# Designing a two-helix binder for a BolA family transcriptional regulator

The target is a BolA family transcriptional regulator from Aliikangiella.

Target sequence: MSTNTIDNQQRIERMTDLLNQSLAPTKLEIIDDSHLHAGHAGAKSGKGHFTVIIQSGQFEGLGRVKQQQLVYQALGDMMQTDIHALVIKIT

Starting binder, 87 residues: SEEEIYEELEELLDEIEEVDDVIKEEIGDNEELIELIDQIMVLNTQVMRIGMYSDSEIEFRRELNRKKNEFKRIKERLKRILKRINQ

Predicted starting complex, target first:
Amino acid sequence: MSTNTIDNQQRIERMTDLLNQSLAPTKLEIIDDSHLHAGHAGAKSGKGHFTVIIQSGQFEGLGRVKQQQLVYQALGDMMQTDIHALVIKIT
Amino acid sequence: SEEEIYEELEELLDEIEEVDDVIKEEIGDNEELIELIDQIMVLNTQVMRIGMYSDSEIEFRRELNRKKNEFKRIKERLKRILKRINQ
Repeated sequence: MSTNTIDNQQRIERMTDLLNQSLAPTKLEIIDDSHLHAGHAGAKSGKGHFTVIIQSGQFEGLGRVKQQQLVYQALGDMMQTDIHALVIKIT
Repeated sequence: SEEEIYEELEELLDEIEEVDDVIKEEIGDNEELIELIDQIMVLNTQVMRIGMYSDSEIEFRRELNRKKNEFKRIKERLKRILKRINQ
């Protein structure tokens, strides 16, 4: 059993808490994409690959870049410590 | 202008998202696509950071051009991989 898998479940819980606290999303799903990268360079960093699917009333009136910036800001330090790559899909 | 910069960034991010979708749909256990999906997800993160942290319009455009060139190479590689898979 890979410790990376256990760590990513904890990362998803932390990401979920941060996004709920900052953006009060009406839809939130965080996908661990590590299965797409097993045994390759991304796994060497010890950080995770995630897709965030999110909808929030706080996105109203903002362009796509600004909406994604709010997500990055909410995740804060995790972007340096825990997340190797992130794709954000706003629905 | 700032509006033009954000429009160019949004266009690139939209194209990257489309490629991410294509790769993930086709990926299975294909080793070449597994390597390529890592590259595209990292590129998406790097492009977002350009919009958040660039110090000047000149630096923004320089970095954006570098990422556009990297993205073009990823698209060309994806095209070749898909051609082989479909033959």

Structures and outcomes alike are computed here, and no experiment has yet checked any of them.

## Val65 and the His37 corner

What happens when Leu9, in the binder's first helix, becomes isoleucine? In the starting design, Leu9 packs against the target's Val65. The mutation is L9I, a swap between two greasy side chains of equal size.

The variant ranks level with the starting design, which stays the parent. Ile9 still packs on Val65. Small contacts come and go elsewhere, but the central one survives, probably because both side chains are hydrophobic and similar in bulk.

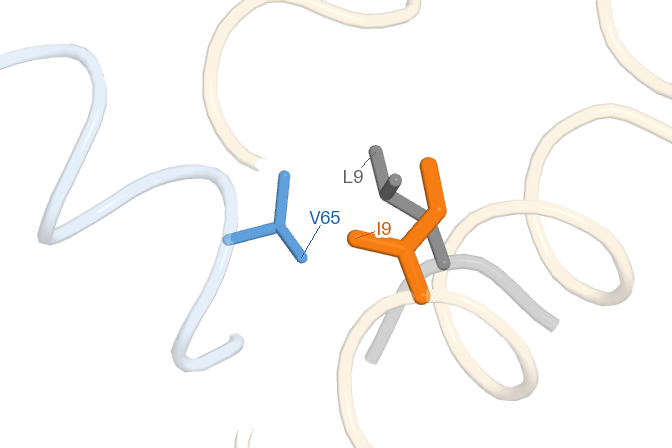
Close-up of L9I beside the target's Val65, with the old side chain in gray, the new one in orange and the target in blue. In every panel, a dashed line is a polar contact in that particular model; the text follows the consensus of the predictions, so the two can differ.

Can the second helix take a polar side chain at position 34? The parent's Ile34 packs against two target histidines, His37 and His40. The mutation I34N puts a short amide there.

Predicted affinity falls, and the parent is kept. The model can't place this variant reliably, so there are no new contacts to compare. A likely reason is that asparagine gives up the hydrophobic surface that isoleucine offers the histidines.

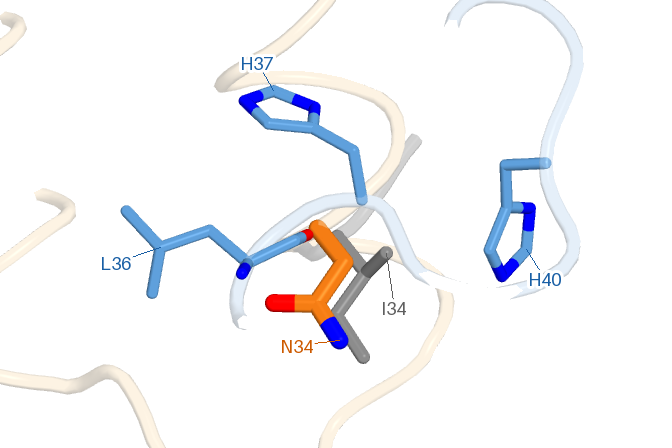
Close-up of I34N, laid onto the earlier design's pose, near the target's Leu36, His37 and His40.

What if position 9 carries a charge? Leu9 still rests on the target's Val65 in the parent, and L9R replaces it with a long, positively charged arginine.

This variant scores below the parent, which remains in place. Again the modelled pose is too uncertain to read contacts from. The inference is simple: a charged group is a poor partner for a hydrophobic valine.

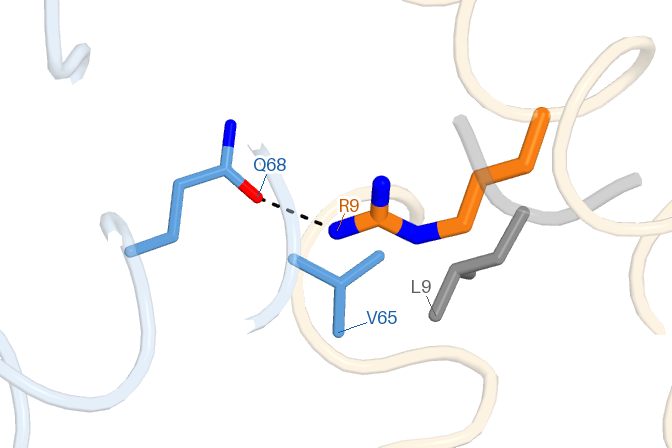
Close-up of L9R near the target's Val65 and Gln68.

And if Ile34 stays hydrophobic but changes shape? I34M trades the branched side chain that touches the target's His37 and His40 for a longer, more flexible one.

The variant ranks higher and becomes the new parent. Met34 now packs on the target's Leu36, His37 and Ala38, leaving His40 behind, while the binder's Asp20 gains contact with the target's Val87. Methionine's length and flexibility may let it follow this surface better.

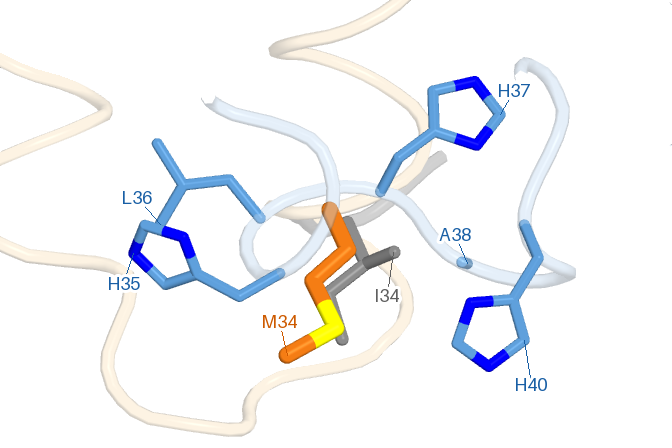
Close-up of I34M near the target's His35, Leu36, His37, Ala38 and His40.

## The Arg64 and Val65 edge

How much does the aromatic ring near the start of the first helix matter? The parent's Tyr6 packs on the target's Val65. Y6S cuts it down to a small hydroxyl side chain.

There is no real change in rank, so the parent stays as it is. Ser6 only grazes Val65. Since most of the contact disappears at no clear cost, the tyrosine ring probably adds little to predicted binding here.

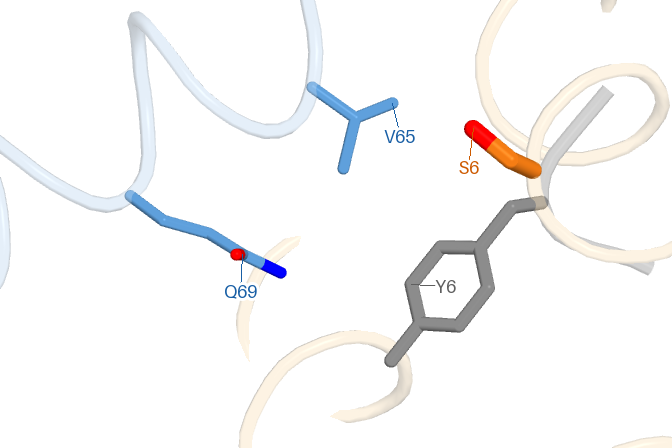
Close-up of Y6S near the target's Val65 and Gln69.

One turn further along, does position 10 need its negative charge? The parent's Glu10 packs on the target's Arg64 and Val65, and its side chain hydrogen-bonds to the backbone of Arg64. E10N substitutes a shorter, neutral amide.

Predicted affinity rises, and this variant is the new parent. Asn10 hydrogen-bonds to the backbone of both Arg64 and Val65 and packs on Gly63 and Arg64. The binder's Leu13 also settles onto Arg64 and Val65, though Met34 and Met48 lose some contacts. Asparagine's polar amide seems well suited to bonding with exposed backbone.

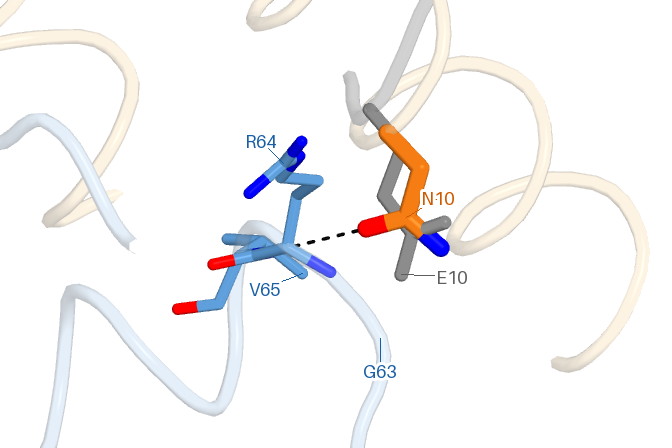
Close-up of E10N near the target's Gly63, Arg64 and Val65.

## The second helix, from Gln69 to His37

What does Ile50 do, given that its side chain has no listed contact with the target? In the parent only its backbone takes part, through a hydrogen bond to the target's Gln69. I50M changes the side chain alone.

The variant ranks far lower, and the parent holds. Met50 has no lasting contact with the target, while the neighboring Gly51 picks up a backbone hydrogen bond to Gln69. Such a small exchange doesn't explain so large a drop; the side chain may matter more within the binder than at the interface.

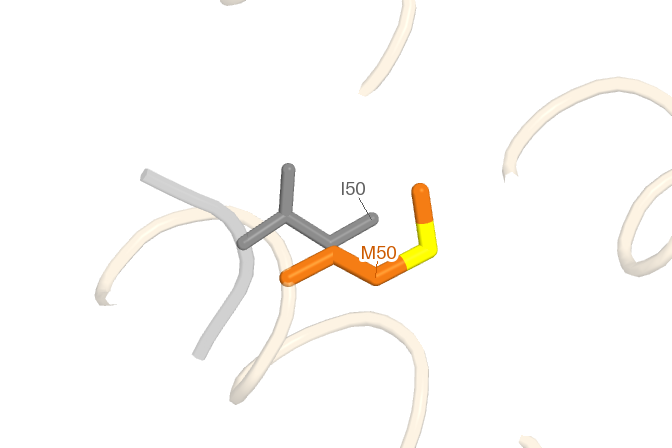
Close-up of I50M, where no target residue lies close enough to be drawn.

Does Asp38 need its charge among the target's histidines? In the parent it packs on His37 and hydrogen-bonds to His49 and His84. D38T replaces the acid with a small, neutral hydroxyl side chain.

This one scores below the parent, so the aspartate is retained. Thr38 packs on His37 and hydrogen-bonds to it, but its links to His49 and His84 are gone. That loss could be part of the cost, though contacts shift at Leu13, Met34, Met41 and Met48 too, leaving the cause open.

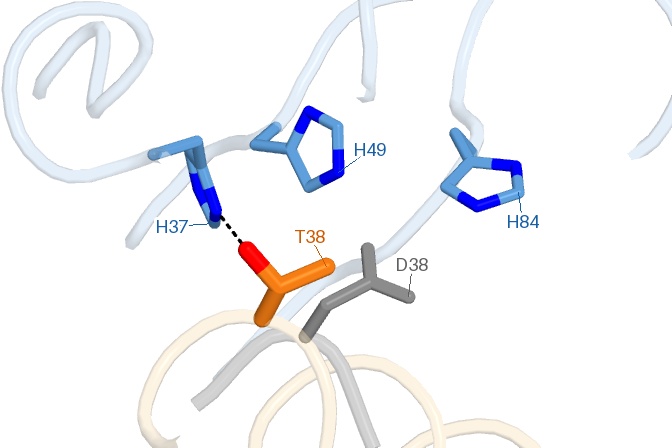
Close-up of D38T near the target's His37, His49 and His84.

Could three methionines on the second helix all become aromatic? The variant is M34F + M41F + M48F. In the parent, Met34 lightly brushes the target's Leu36 and His37; Met41 packs on Asp33, His49, Ala85 and Val87; Met48 packs on Gln68, Tyr72 and Ile88, with a backbone hydrogen bond to Gln69.

Predicted affinity falls sharply, and the parent is unchanged. No dependable pose emerges, so new contacts can't be described. Three rigid rings may be too bulky for surfaces that flexible methionines fit, but the trio doesn't show which mutation does the damage.

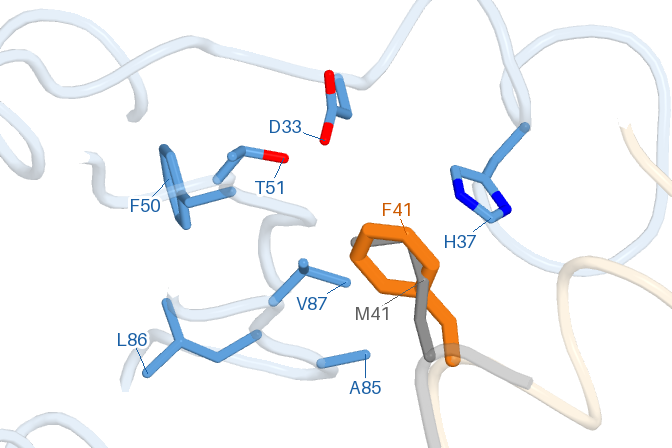
Close-up of M41F near the target's Asp33, His37, Phe50, Thr51, Ala85, Leu86 and Val87.

Is one greasy side chain as good as another at position 37? The parent's Ile37 packs on the target's Leu36. I37L keeps the size and moves the branch point.

The variant ranks lower, and isoleucine stays. Leu37 touches Leu36 and also His37, so its own contacts look no poorer. Asp38, however, no longer packs on His37. The contacts give no firm explanation; a sensitivity to side-chain shape is the most they suggest.

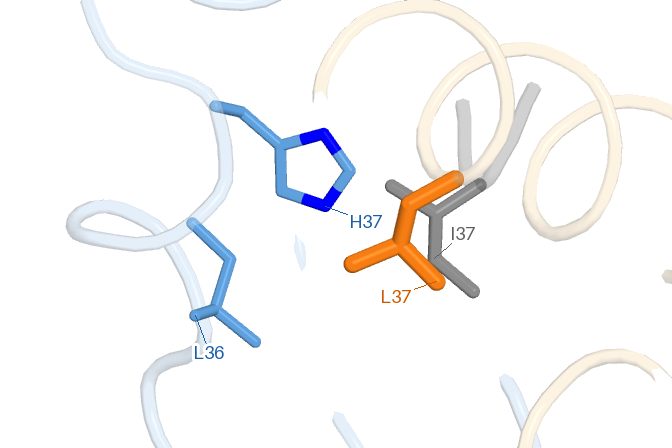
Close-up of I37L near the target's Leu36 and His37.

## Arg64 and the His84 loop

What is the acid at position 14 worth? In the parent's first helix, Asp14 forms a salt bridge with the target's Arg64. D14L installs a hydrophobic side chain instead.

Predicted affinity falls, so the parent keeps its aspartate. Leu14 still packs on Arg64, but the salt bridge is gone, and so is Asn10's hydrogen bond to the Arg64 backbone. Losing a negative charge opposite a positive one is the likeliest reason.

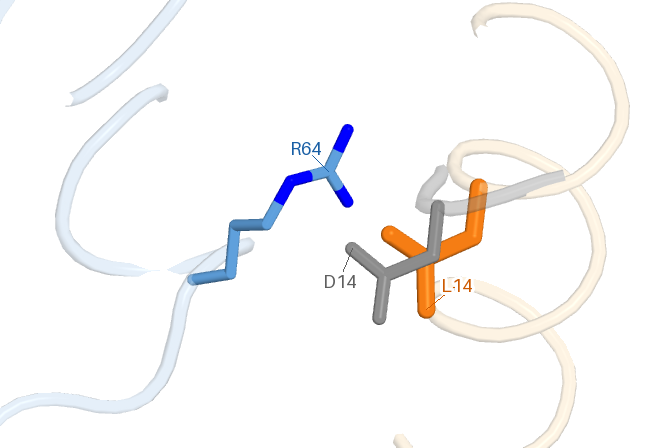
Close-up of D14L near the target's Arg64.

Would a polar side chain suit the binder's position 42, which faces a loop? The parent's Val42 packs on the target's His84, and V42Q offers a longer amide in its place.

The variant scores below the parent and isn't adopted. Gln42 still packs on His84 but forms no listed hydrogen bond, while Ile50's backbone bond to Gln69 disappears. Perhaps the polar amide pays a price for being buried against the target without finding a partner.

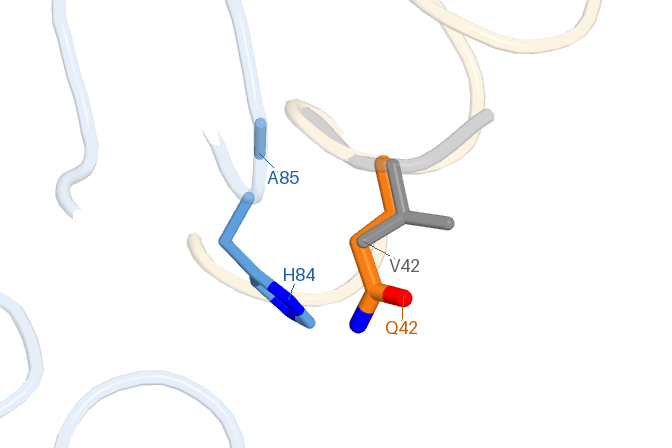
Close-up of V42Q near the target's His84 and Ala85.

## Both helices together

What do changes at both ends of the interface do in combination? The variant is Y6F + N10D + M41L. In the parent, Tyr6 packs on the target's Val65 and Lys66 and hydrogen-bonds to Lys66; Asn10 packs on Gly63 and Arg64 and bonds to the backbone of Arg64 and Val65; Met41 packs on Asp33, His49, Ala85 and Val87.

It ranks far below the parent, which carries on. The pose is too unsure to show what the new side chains touch. Phe6 lacks the hydroxyl of tyrosine, which may cost the bond to Lys66, but the blame can't be divided among the three.

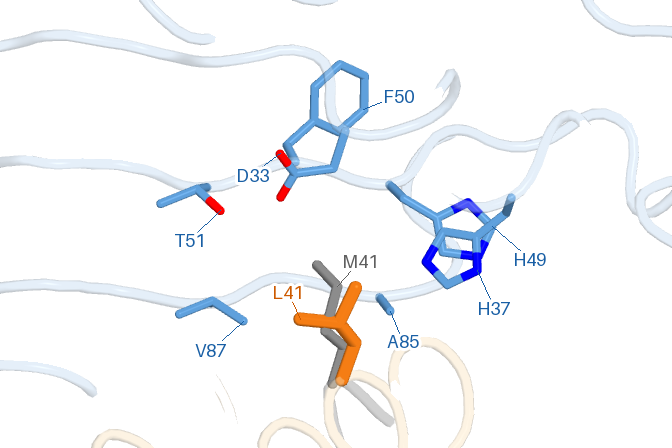
Close-up of M41L near the target's Asp33, His37, His49, Phe50, Thr51, Ala85 and Val87.

How does the second helix respond to M41I + N44R + R49Q? In the parent, Met41 has the four contacts just described. Asn44 packs on the target's Val87 and hydrogen-bonds to the backbone of Leu86, and Arg49 packs on Tyr72 and hydrogen-bonds to it.

Predicted affinity drops a long way, leaving the parent in place. Ile41 keeps only Ala85, Arg44 makes just glancing contacts, and Gln49 packs on Tyr72 without the hydrogen bond. Asn10's backbone bonds vanish as well. Shorter reach at position 41 may contribute, but no single mutation can be held responsible.

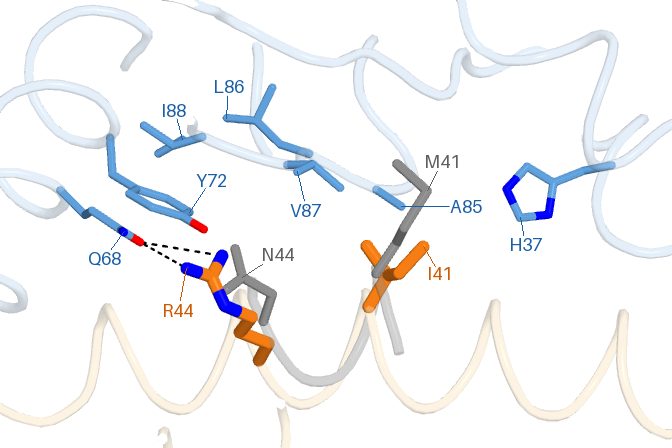
Close-up of M41I + N44R near the target's His37, Gln68, Tyr72, Ala85, Leu86, Val87 and Ile88.

Is there room for an aromatic ring at position 9? The parent's Leu9 packs on the target's Val65, and L9F offers a larger hydrophobic surface.

The variant ranks much lower, and leucine remains. Phe9 still packs on Val65, yet Asn10 loses both hydrogen bonds to the target's backbone and Tyr6 loses its packing on Lys66. The ring's bulk probably disturbs its neighbors.

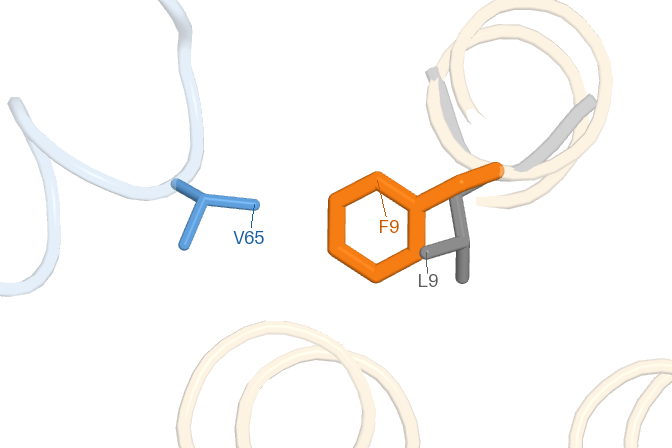
Close-up of L9F near the target's Val65, with the old binder laid onto the new pose.

What about Y6E + M48V + G51S? The parent's Tyr6 packs on the target's Val65 and Lys66 and hydrogen-bonds to Lys66. Met48 packs on Gln68, Tyr72 and Ile88, with a backbone bond to Gln69, while Gly51 has no steady contact.

The variant scores above the parent and replaces it. Glu6 still packs on Val65 and Lys66, Val48 packs on Gln68, Gln69 and Tyr72, and Ser51 hydrogen-bonds to Gln69 through both backbone and side chain. The new polar contacts at Ser51 may help, but the gain belongs to the trio, not to any one member.

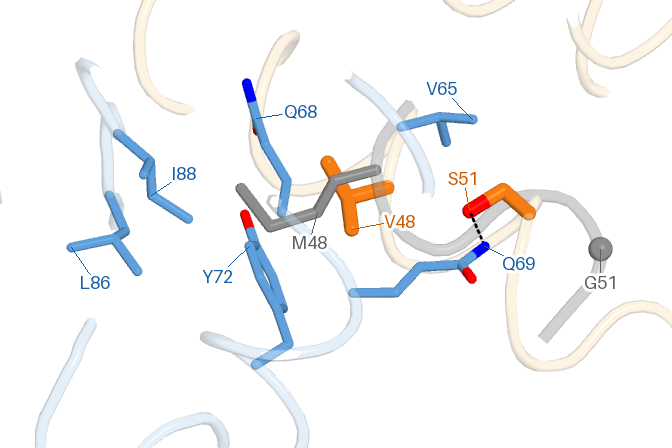
Close-up of M48V + G51S near the target's Val65, Gln68, Gln69, Tyr72, Leu86 and Ile88.

## The His37 contact

Does D38T behave the same way in this altered parent? Asp38 now packs on the target's His37 and hydrogen-bonds to His37 and His49. The mutation again brings in threonine's small, neutral side chain.

This time the variant ranks higher and is carried forward. Thr38 keeps the packing and the hydrogen bond to His37 but gives up His49. The same mutation ranked lower in the earlier parent, so its value depends on the surrounding sequence, and the contacts don't reveal why.

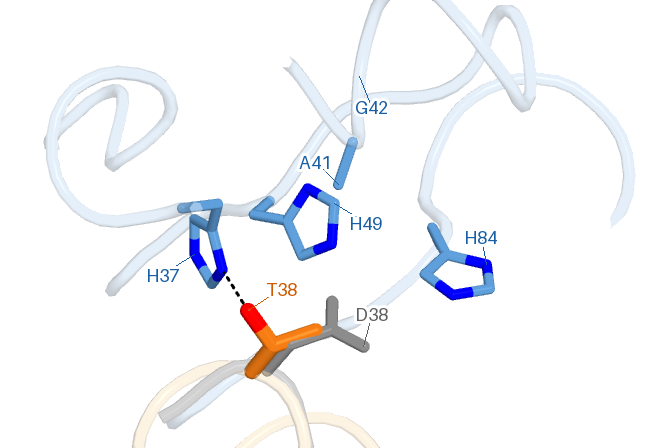
Close-up of D38T near the target's His37, Ala41, Gly42, His49 and His84.

That last variant is the best overall, ranking far above the starting design. It carries Y6E + E10N + I34M + D38T + M48V + G51S.

Final binder: SEEEIEEELNELLDEIEEVDDVIKEEIGDNEELMELITQIMVLNTQVVRISMYSDSEIEFRRELNRKKNEFKRIKERLKRILKRINQ

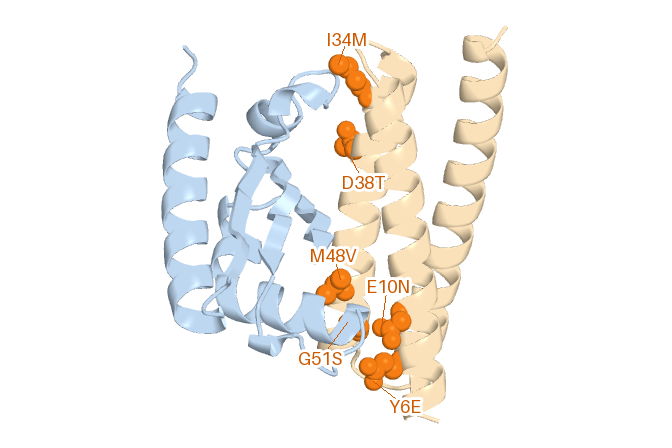
The whole final complex, with the target in pale blue, the binder in pale orange and the side chains that differ from the start as orange spheres.

## What this target wants from a binder

On the first helix, the predictions favor a compact aliphatic side chain at position 9, against the target's Val65: leucine and isoleucine rank alike, while arginine and phenylalanine rank lower. At position 10, asparagine outranks glutamate, with hydrogen bonds to the backbone of Arg64 and Val65. Position 14 favors an acid facing Arg64. In the final model, Glu17, Asp20, Asp21 and Lys24 add salt bridges to Arg64, Lys89 and Asp33; these positions were never varied, so their worth is inferred from charge alone. Position 6 looks tolerant, since serine matches tyrosine and glutamate sits in a higher-ranking trio.

On the second helix, position 34 favors a flexible hydrophobic side chain: methionine outranks isoleucine, and asparagine falls below it. Isoleucine at 37 and 50 and valine at 42 each outrank the one alternative tried. Met41 is best left alone, because phenylalanine, leucine and isoleucine there all appear in variants that rank far lower, though always with other mutations. Asn44 is also a cautious choice to keep, as arginine was tried only in a failing trio. Val48 and Ser51 belong to a successful trio, so their separate merits remain unknown. Position 38 can hold aspartate or threonine, depending on the rest of the design.

What the predictions advise against is charge or an aromatic ring against Val65, polar side chains at 34 and 42, and loss of the acid facing Arg64.